# Side-chain swaps in an antibody Fv against CspA

The target was the bacterial cold shock-like protein CspA: MNDQNADRCLGTVKWFNDGKGFGFITSDTGGEDLFAHFSAIQSNGFKSLAEGDRVSFNIVDGPKGKQASNIQKVN

The starting Fv, numbered sequentially along each chain, was: VH: QVQLVQSGAEVKKPGASVKVSCKASGYTSGDYLFHWVRQAPGQGLEWMGRIIPKYGVTKYAPRLQDRVTMTRDTSTSTVYMELSSLRSEDTAVYYCARDSLAEEDENYWGQGTTVTVSS VL: DVVMTQSPLSLPVTLGQPASISCKSSQSLDEGYGFILLNWFQQRPGQSPRRLIYEMSNRDSGVPDRFSGSGSGTDFTLKISRVEAEDVGVYYCMQEQRDPNTFGQGTRLEIK

Backbone model:
Amino acid sequence: MNDQNADRCLGTVKWFNDGKGFGFITSDTGGEDLFAHFSAIQSNGFKSLAEGDRVSFNIVDGPKGKQASNIQKVN
Amino acid sequence: QVQLVQSGAEVKKPGASVKVSCKASGYTSGDYLFHWVRQAPGQGLEWMGRIIPKYGVTKYAPRLQDRVTMTRDTSTSTVYMELSSLRSEDTAVYYCARDSLAEEDENYWGQGTTVTVSS
Amino acid sequence: DVVMTQSPLSLPVTLGQPASISCKSSQSLDEGYGFILLNWFQQRPGQSPRRLIYEMSNRDSGVPDRFSGSGSGTDFTLKISRVEAEDVGVYYCMQEQRDPNTFGQGTRLEIK
Repeated sequence: MNDQNADRCLGTVKWFNDGKGFGFITSDTGGEDLFAHFSAIQSNGFKSLAEGDRVSFNIVDGPKGKQASNIQKVN
Repeated sequence: QVQLVQSGAEVKKPGASVKVSCKASGYTSGDYLFHWVRQAPGQGLEWMGRIIPKYGVTKYAPRLQDRVTMTRDTSTSTVYMELSSLRSEDTAVYYCARDSLAEEDENYWGQGTTVTVSS
Repeated sequence: DVVMTQSPLSLPVTLGQPASISCKSSQSLDEGYGFILLNWFQQRPGQSPRRLIYEMSNRDSGVPDRFSGSGSGTDFTLKISRVEAEDVGVYYCMQEQRDPNTFGQGTRLEIK
């Protein structure tokens, strides 16, 4: 069974700096804030987020601890 | 080692425009942004804006946004800063600086370009 | 704009003695998890600026370990544990947390 959608989390962008290319997402389920690298954002253009954006993502282990992957803005 | 080489000194009249170039050489893999920073004689540093050349995305300091334009030529690894409607207070050394996006930071500065605005 | 205020503006120091430069921001730069986008730059006489410290406390490659950065909230400090002749110059803090990026006014370090 492909569980990729079952592993999706929802959260809110706490902070993102498009000049540095990273930020943090707060998961709706709590826990540590998640590192968000610009390359993990699903977009065809410049990959950026804004404080307060609602996003879906997967949680993975990364070099700076837990991070969000496959980040998509949700409406 | 990355080197940033800027165009030569300029002397301009009030009301003119100036366009300063900054060419990156050396190993340049990854995603980068460039800042422009100026320093008036005897004064501190003033951030003018940034450009992410891969996407052409810019952000300008609000005080300058109506007079500054930043562009790039990716085929020559060159970024440009153009300042229009020059005034005597625009006399300064103009620096470009390069940072890495989201990675362990590498920070390089150009040698500076002196722009003199005089009557 | 976030205003960055440095003190002192002029810092005469005896060789081999410690130096400390303060930088205060008009708004908190602490967004959590230790990522405070506060940098320190050195500008030696006649040279371009050089970054010393990034993200408040990380030394850039090639920066001697006598330089250290610390702070939180609105209060940040650059320390030089033992000043050497090559440290003469002007030191700037700069924040990248909020647009536009802003520098402090600079601290001139001189050997007395």

All structures and outcomes here were computed, and none was checked by experiment.

## Heavy Y to I at position 55, light E to V at position 55

With these swaps introduced, predicted affinity fell, and the start remained the baseline. Heavy Y55 in CDR-H2 had rested against target F46, while light E55 in CDR-L2 had no steady partner. The variant could not be placed reliably, so its contacts offered no explanation.

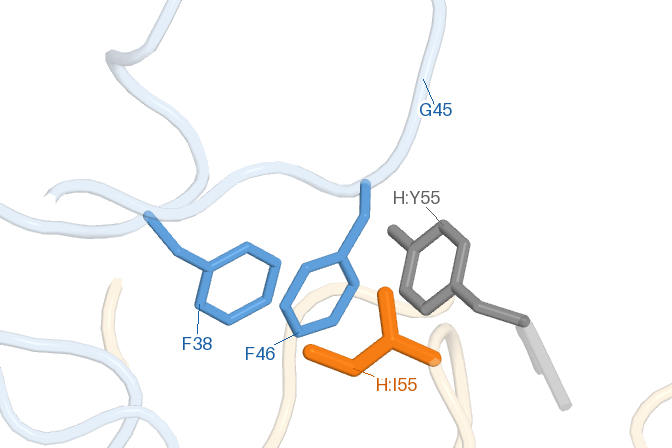
Heavy Y to I at position 55, old side chain gray and new orange, with target F38, G45 and F46 blue. Dashes in these pictures mark polar contacts in a single prediction; some don't hold up in repeat predictions, and the text doesn't count them.

## Light F to L at position 35, light E to F at position 55

Adding this pair was expected to leave binding about the same, and neither swap was kept. In CDR-L1, light F35 had touched target F22, F24 and K64; the smaller leucine reached only F22. Light F55 also met that ring, perhaps offsetting the loss.

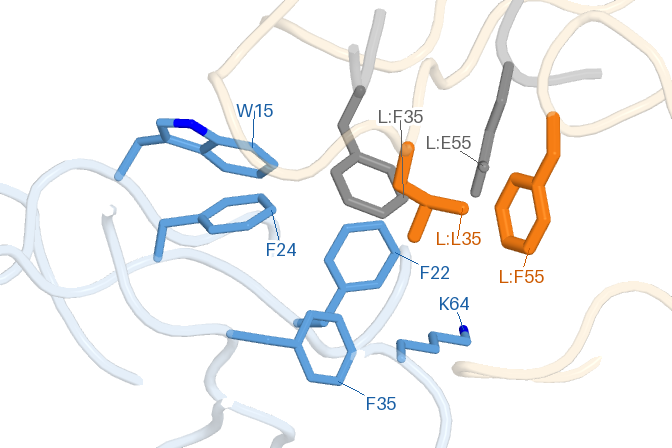
Light F to L at position 35 and E to F at position 55, with target F22, F24 and K64.

## Light E to Y at position 31, light Y to D at position 33

The prediction for these CDR-L1 swaps was enhanced binding, and both entered the baseline. Light Y31 preserved a backbone hydrogen bond to target K14 and packing against W15.

Light Y33 had lain against target F24 and D33. Aspartate kept the F24 contact, formed a salt bridge with target K14, and hydrogen-bonded and packed with W15. These gains plausibly outweighed repulsion from target D33, although neither swap was tested alone.

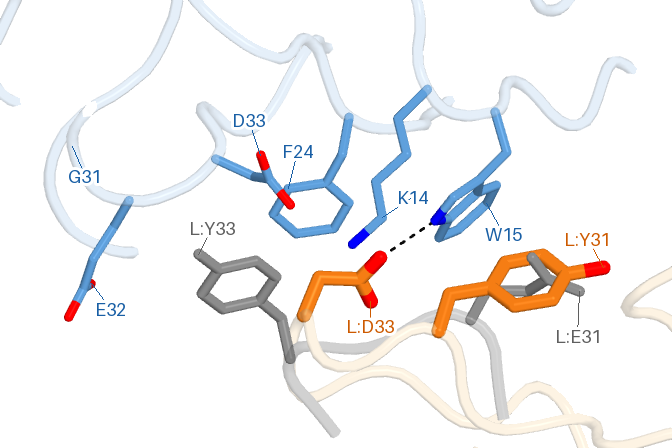
Light E to Y at position 31 and Y to D at position 33, with target K14, W15, F24 and D33.

## Heavy L to I at position 101, light Y to Q at position 31

This variant was classed as roughly neutral for predicted affinity and set aside. In CDR-H3, heavy L101 had touched target G19, K20 and F38, whereas isoleucine met only G19. Other heavy-chain contacts also lapsed, leaving the tie unexplained. Light Q31 retained tyrosine's contacts, consistent with a backbone bond that needs no particular side chain.

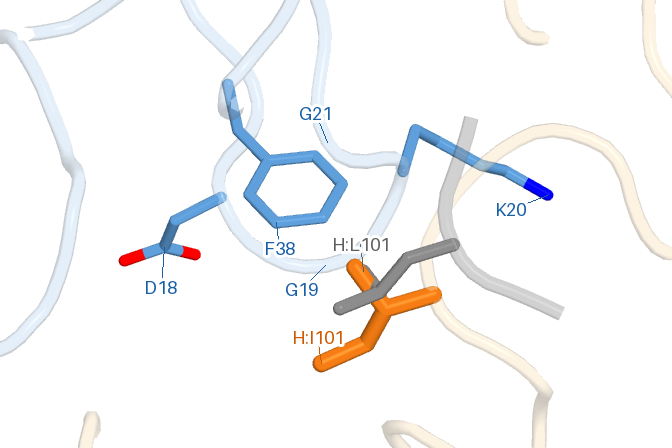
Heavy L to I at position 101, with target G19, K20 and F38.

## Heavy R to W at position 50, heavy Y to D at position 55

After these CDR-H2 swaps, computed affinity was about the same, and the baseline stood. Heavy W50 covered target D18 as well as G19, which arginine had touched. Heavy D55 still met target F46, suggesting that this contact did not require an aromatic partner.

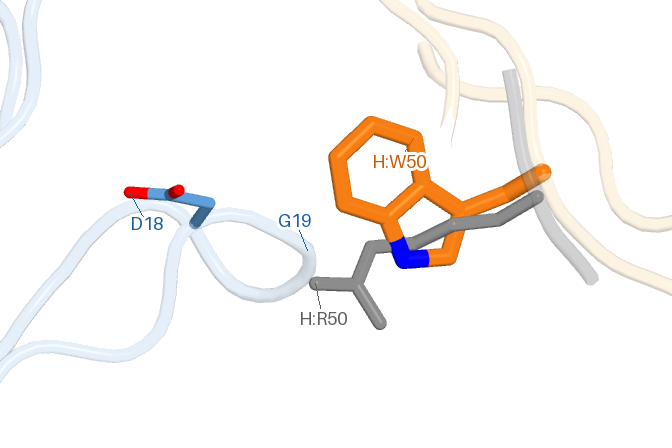
Heavy R to W at position 50, with target D18 and G19.

## Heavy A to L at position 102, light E to Q at position 96

Swapped into the baseline, this pair hardly altered predicted binding and was not retained. Heavy L102 in CDR-H3 kept alanine's contact with target F38 but lost G21, H37 and a backbone hydrogen bond with K20. In CDR-L3, uncharged light Q96 gave up the salt bridge and packing with target K20 but kept its backbone bond to N17. The contacts did not explain why these losses cost so little.

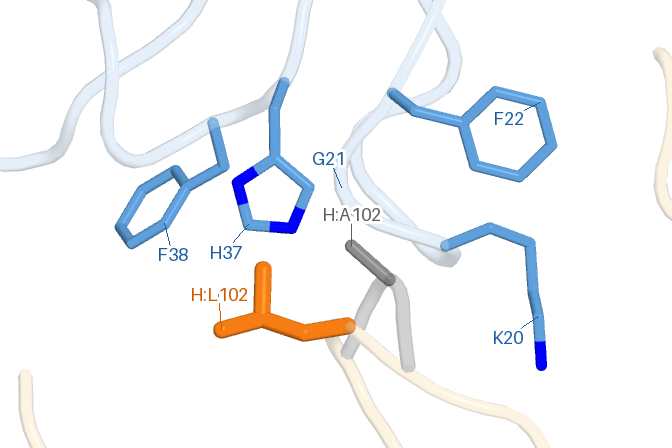
Heavy A to L at position 102, with target K20, G21, H37 and F38.

## Heavy L to V at position 33, heavy I to N at position 52

With both swaps introduced, predicted affinity rose sharply, making this variant the baseline. Heavy V33 in CDR-H1 touched target G19, and heavy N52 in CDR-H2 touched target F46, just as their predecessors had. Glycine lets a partner approach closely, so the shorter valine may have fitted better, but the contacts did not show which swap mattered.

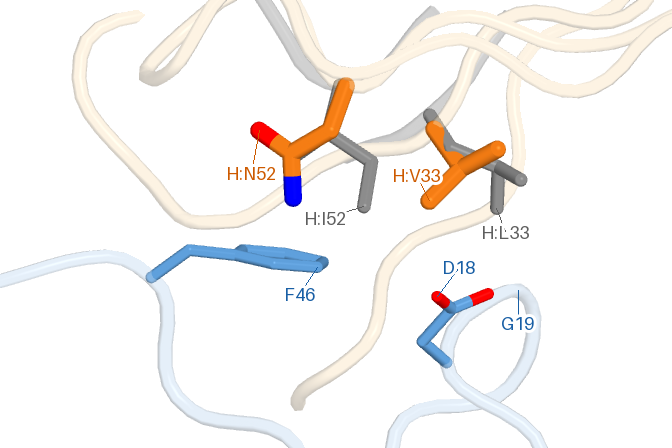
Heavy L to V at position 33 and I to N at position 52, with target G19 and F46.

## Heavy V to L at position 33, light D to E at position 33

Adding these swaps was expected to make binding far weaker, so both were dropped. Heavy L33 still met target G19, and light E33 retained the salt bridge with target K14 and the hydrogen bond to W15. Each side chain had grown by one carbon without changing character, which suggested a problem of fit at either site or both.

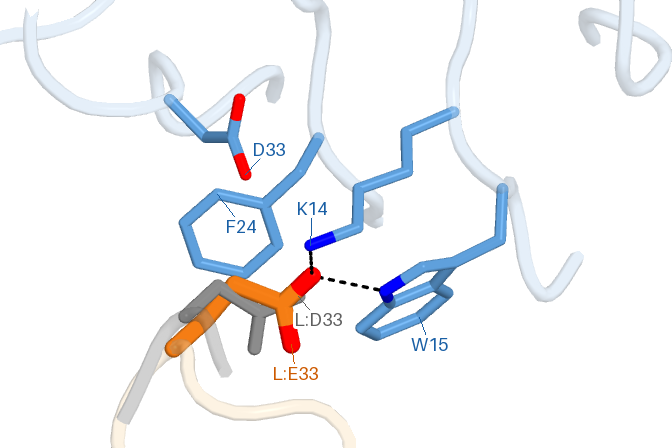
Light D to E at position 33, with target K14, W15 and F24.

## Light G to W at position 32, light E to Y at position 55

The prediction here was reduced binding, and the baseline stayed. In CDR-L1, light W32 leaned on target K14, which glycine had only grazed. Light Y55 replaced faint contacts with packing against target K20 and F22. However, light Y31 and D33 lost their hydrogen bonds to target K14 and W15, possibly because a bulky ring in place of flexible glycine distorted their loop.

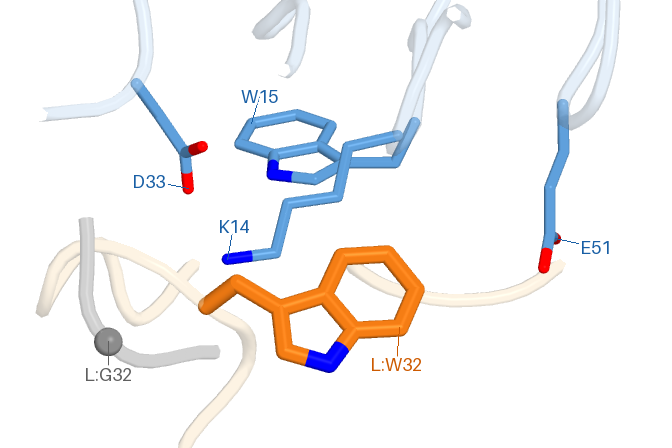
Light G to W at position 32, with target K14 and W15.

## Heavy Y to V at position 55, heavy L to P at position 101

This variant was classed as strongly reducing predicted affinity and was discarded. Heavy V55 kept target F46 but lost G45. Heavy L101 had nestled against target K20, G21 and F38, with a backbone hydrogen bond to H37; proline merely brushed K20 and F38. Its rigid ring may have reshaped CDR-H3, though the valine could also have contributed.

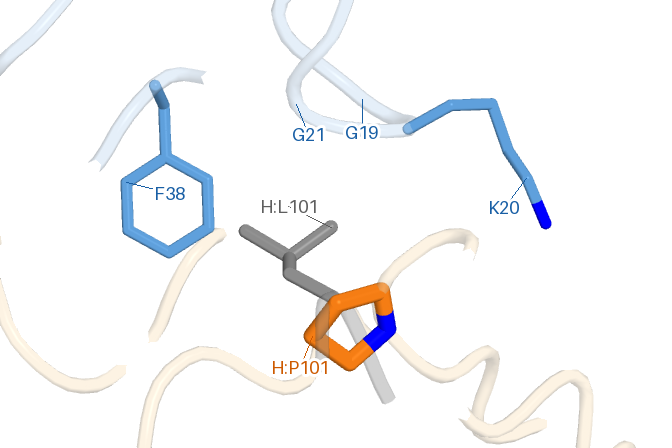
Heavy L to P at position 101, with target K20, G21 and F38.

## Heavy A to L at position 102, light F to M at position 35

After these swaps, modelled affinity was higher, and both joined the baseline. Heavy A102 had by now no steady contact, whereas leucine reached target F38. Light M35 kept target F22 and F24, and exchanged target F35 and K64 for W15. Flexible methionine may have suited this aromatic cluster. Heavy L102 had earlier appeared in a neutral pair, but on a different baseline, so the credit could not be divided.

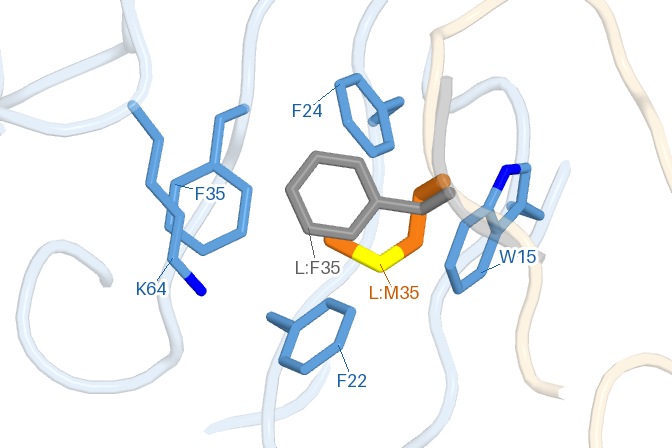
Light F to M at position 35, with target W15, F22 and F24.

## Heavy L to H at position 101, light E to D at position 96

Placed in the baseline, this pair severely impaired predicted binding and was rejected. Heavy H101 kept leucine's partners and added hydrogen bonds to the backbone of target D18 and G19. Light D96 preserved glutamate's bonds to target N17 and K20. The cost may have come from burying a polar ring or from making a shorter acid span the same gap.

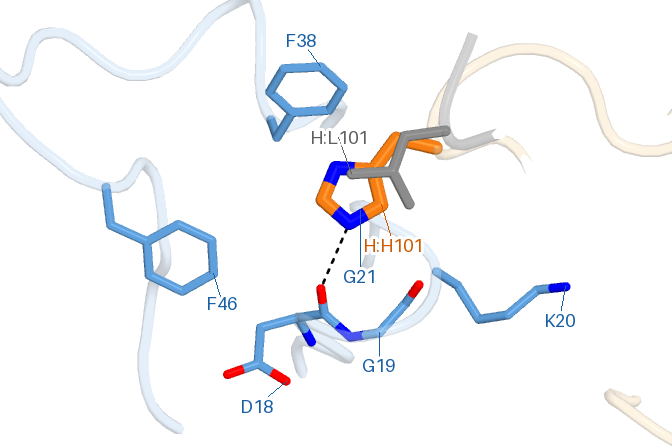
Heavy L to H at position 101, with target D18, G19, K20 and F38.

## Heavy N to D at position 52, light L to Y at position 37

With these swaps introduced, computed affinity fell steeply, leaving the baseline unchanged. Heavy N52 had touched target F46, and light L37 in CDR-L1 had sat among target W15, K20 and F22. No dependable bound arrangement emerged, so crowding by tyrosine or an unwelcome charge beside target F46 remained conjecture.

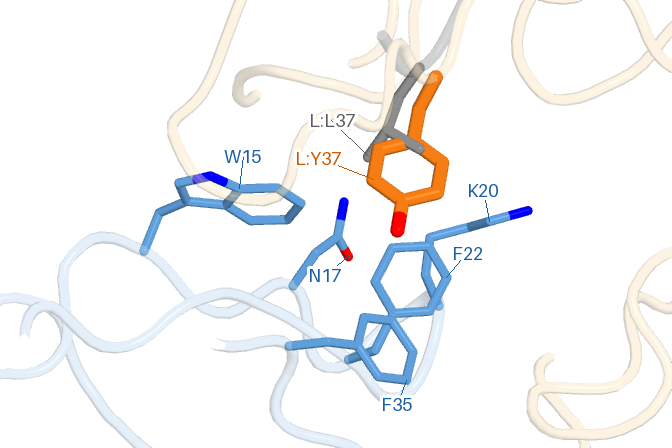
Light L to Y at position 37, overlaid on the baseline's pose, with target W15, K20 and F22.

## Heavy V to Q at position 33, light G to E at position 32

Adding this pair was expected to weaken binding, and it was not carried forward. Heavy Q33 kept target G19 and gained a hydrogen bond to the D18 backbone, but may have been too long, like leucine. Light E32 only skimmed target K14 and D33, apparently gaining little in return for glycine's flexibility.

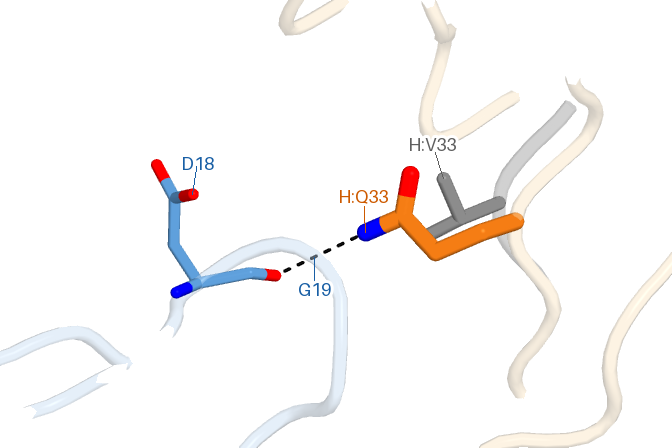
Heavy V to Q at position 33, with target D18 and G19.

## Heavy L to I at position 101, light D to F at position 33

The prediction was greatly reduced binding, so the baseline held. Heavy I101 kept target F38 but traded K20 for G21. Light F33 lay against target W15 and F24 without aspartate's salt bridge or hydrogen bond, while light M35 lost both those rings. Since isoleucine had been tolerated in an earlier pair, phenylalanine seemed the likelier cause.

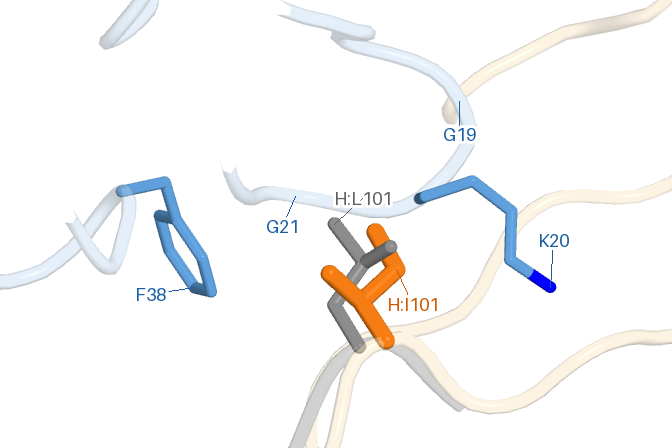
Heavy L to I at position 101, with target K20, G21 and F38.

## The final design and what CspA wants from a binder

The best design carried heavy V33, N52 and L102 with light Y31, D33 and M35, and was predicted to bind far better than the start: VH: QVQLVQSGAEVKKPGASVKVSCKASGYTSGDYVFHWVRQAPGQGLEWMGRINPKYGVTKYAPRLQDRVTMTRDTSTSTVYMELSSLRSEDTAVYYCARDSLLEEDENYWGQGTTVTVSS VL: DVVMTQSPLSLPVTLGQPASISCKSSQSLDYGDGMILLNWFQQRPGQSPRRLIYEMSNRDSGVPDRFSGSGSGTDFTLKISRVEAEDVGVYYCMQEQRDPNTFGQGTRLEIK

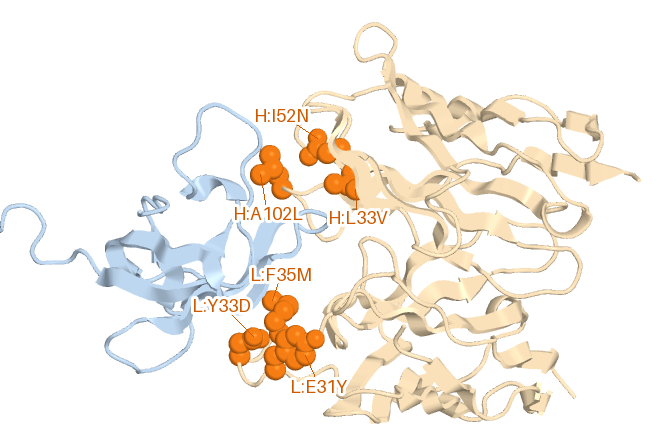
The final complex, target pale blue and binder pale orange, with side chains that differ from the start as orange spheres.

Because swaps came in pairs, preferences at single positions remained inferences. On the light chain, the predictions favored a short acid at 33 for target K14 and W15, with nonpolar M35 and L37 against the aromatic patch around target W15 and F22. Light 31 and 96 supplied backbone hydrogen bonds, and each tolerated glutamine.

On the heavy chain, they favored compact V33 against target G19, uncharged N52 alongside Y55 at target F46, and leucines at 101 and 102 against target F38.

They disfavored variants that replaced light G32, enlarged light L37, lengthened position 33 on either chain, or placed isoleucine or valine at heavy 55, or proline or histidine at heavy 101. Extra hydrogen bonds alone did not ensure better predicted binding.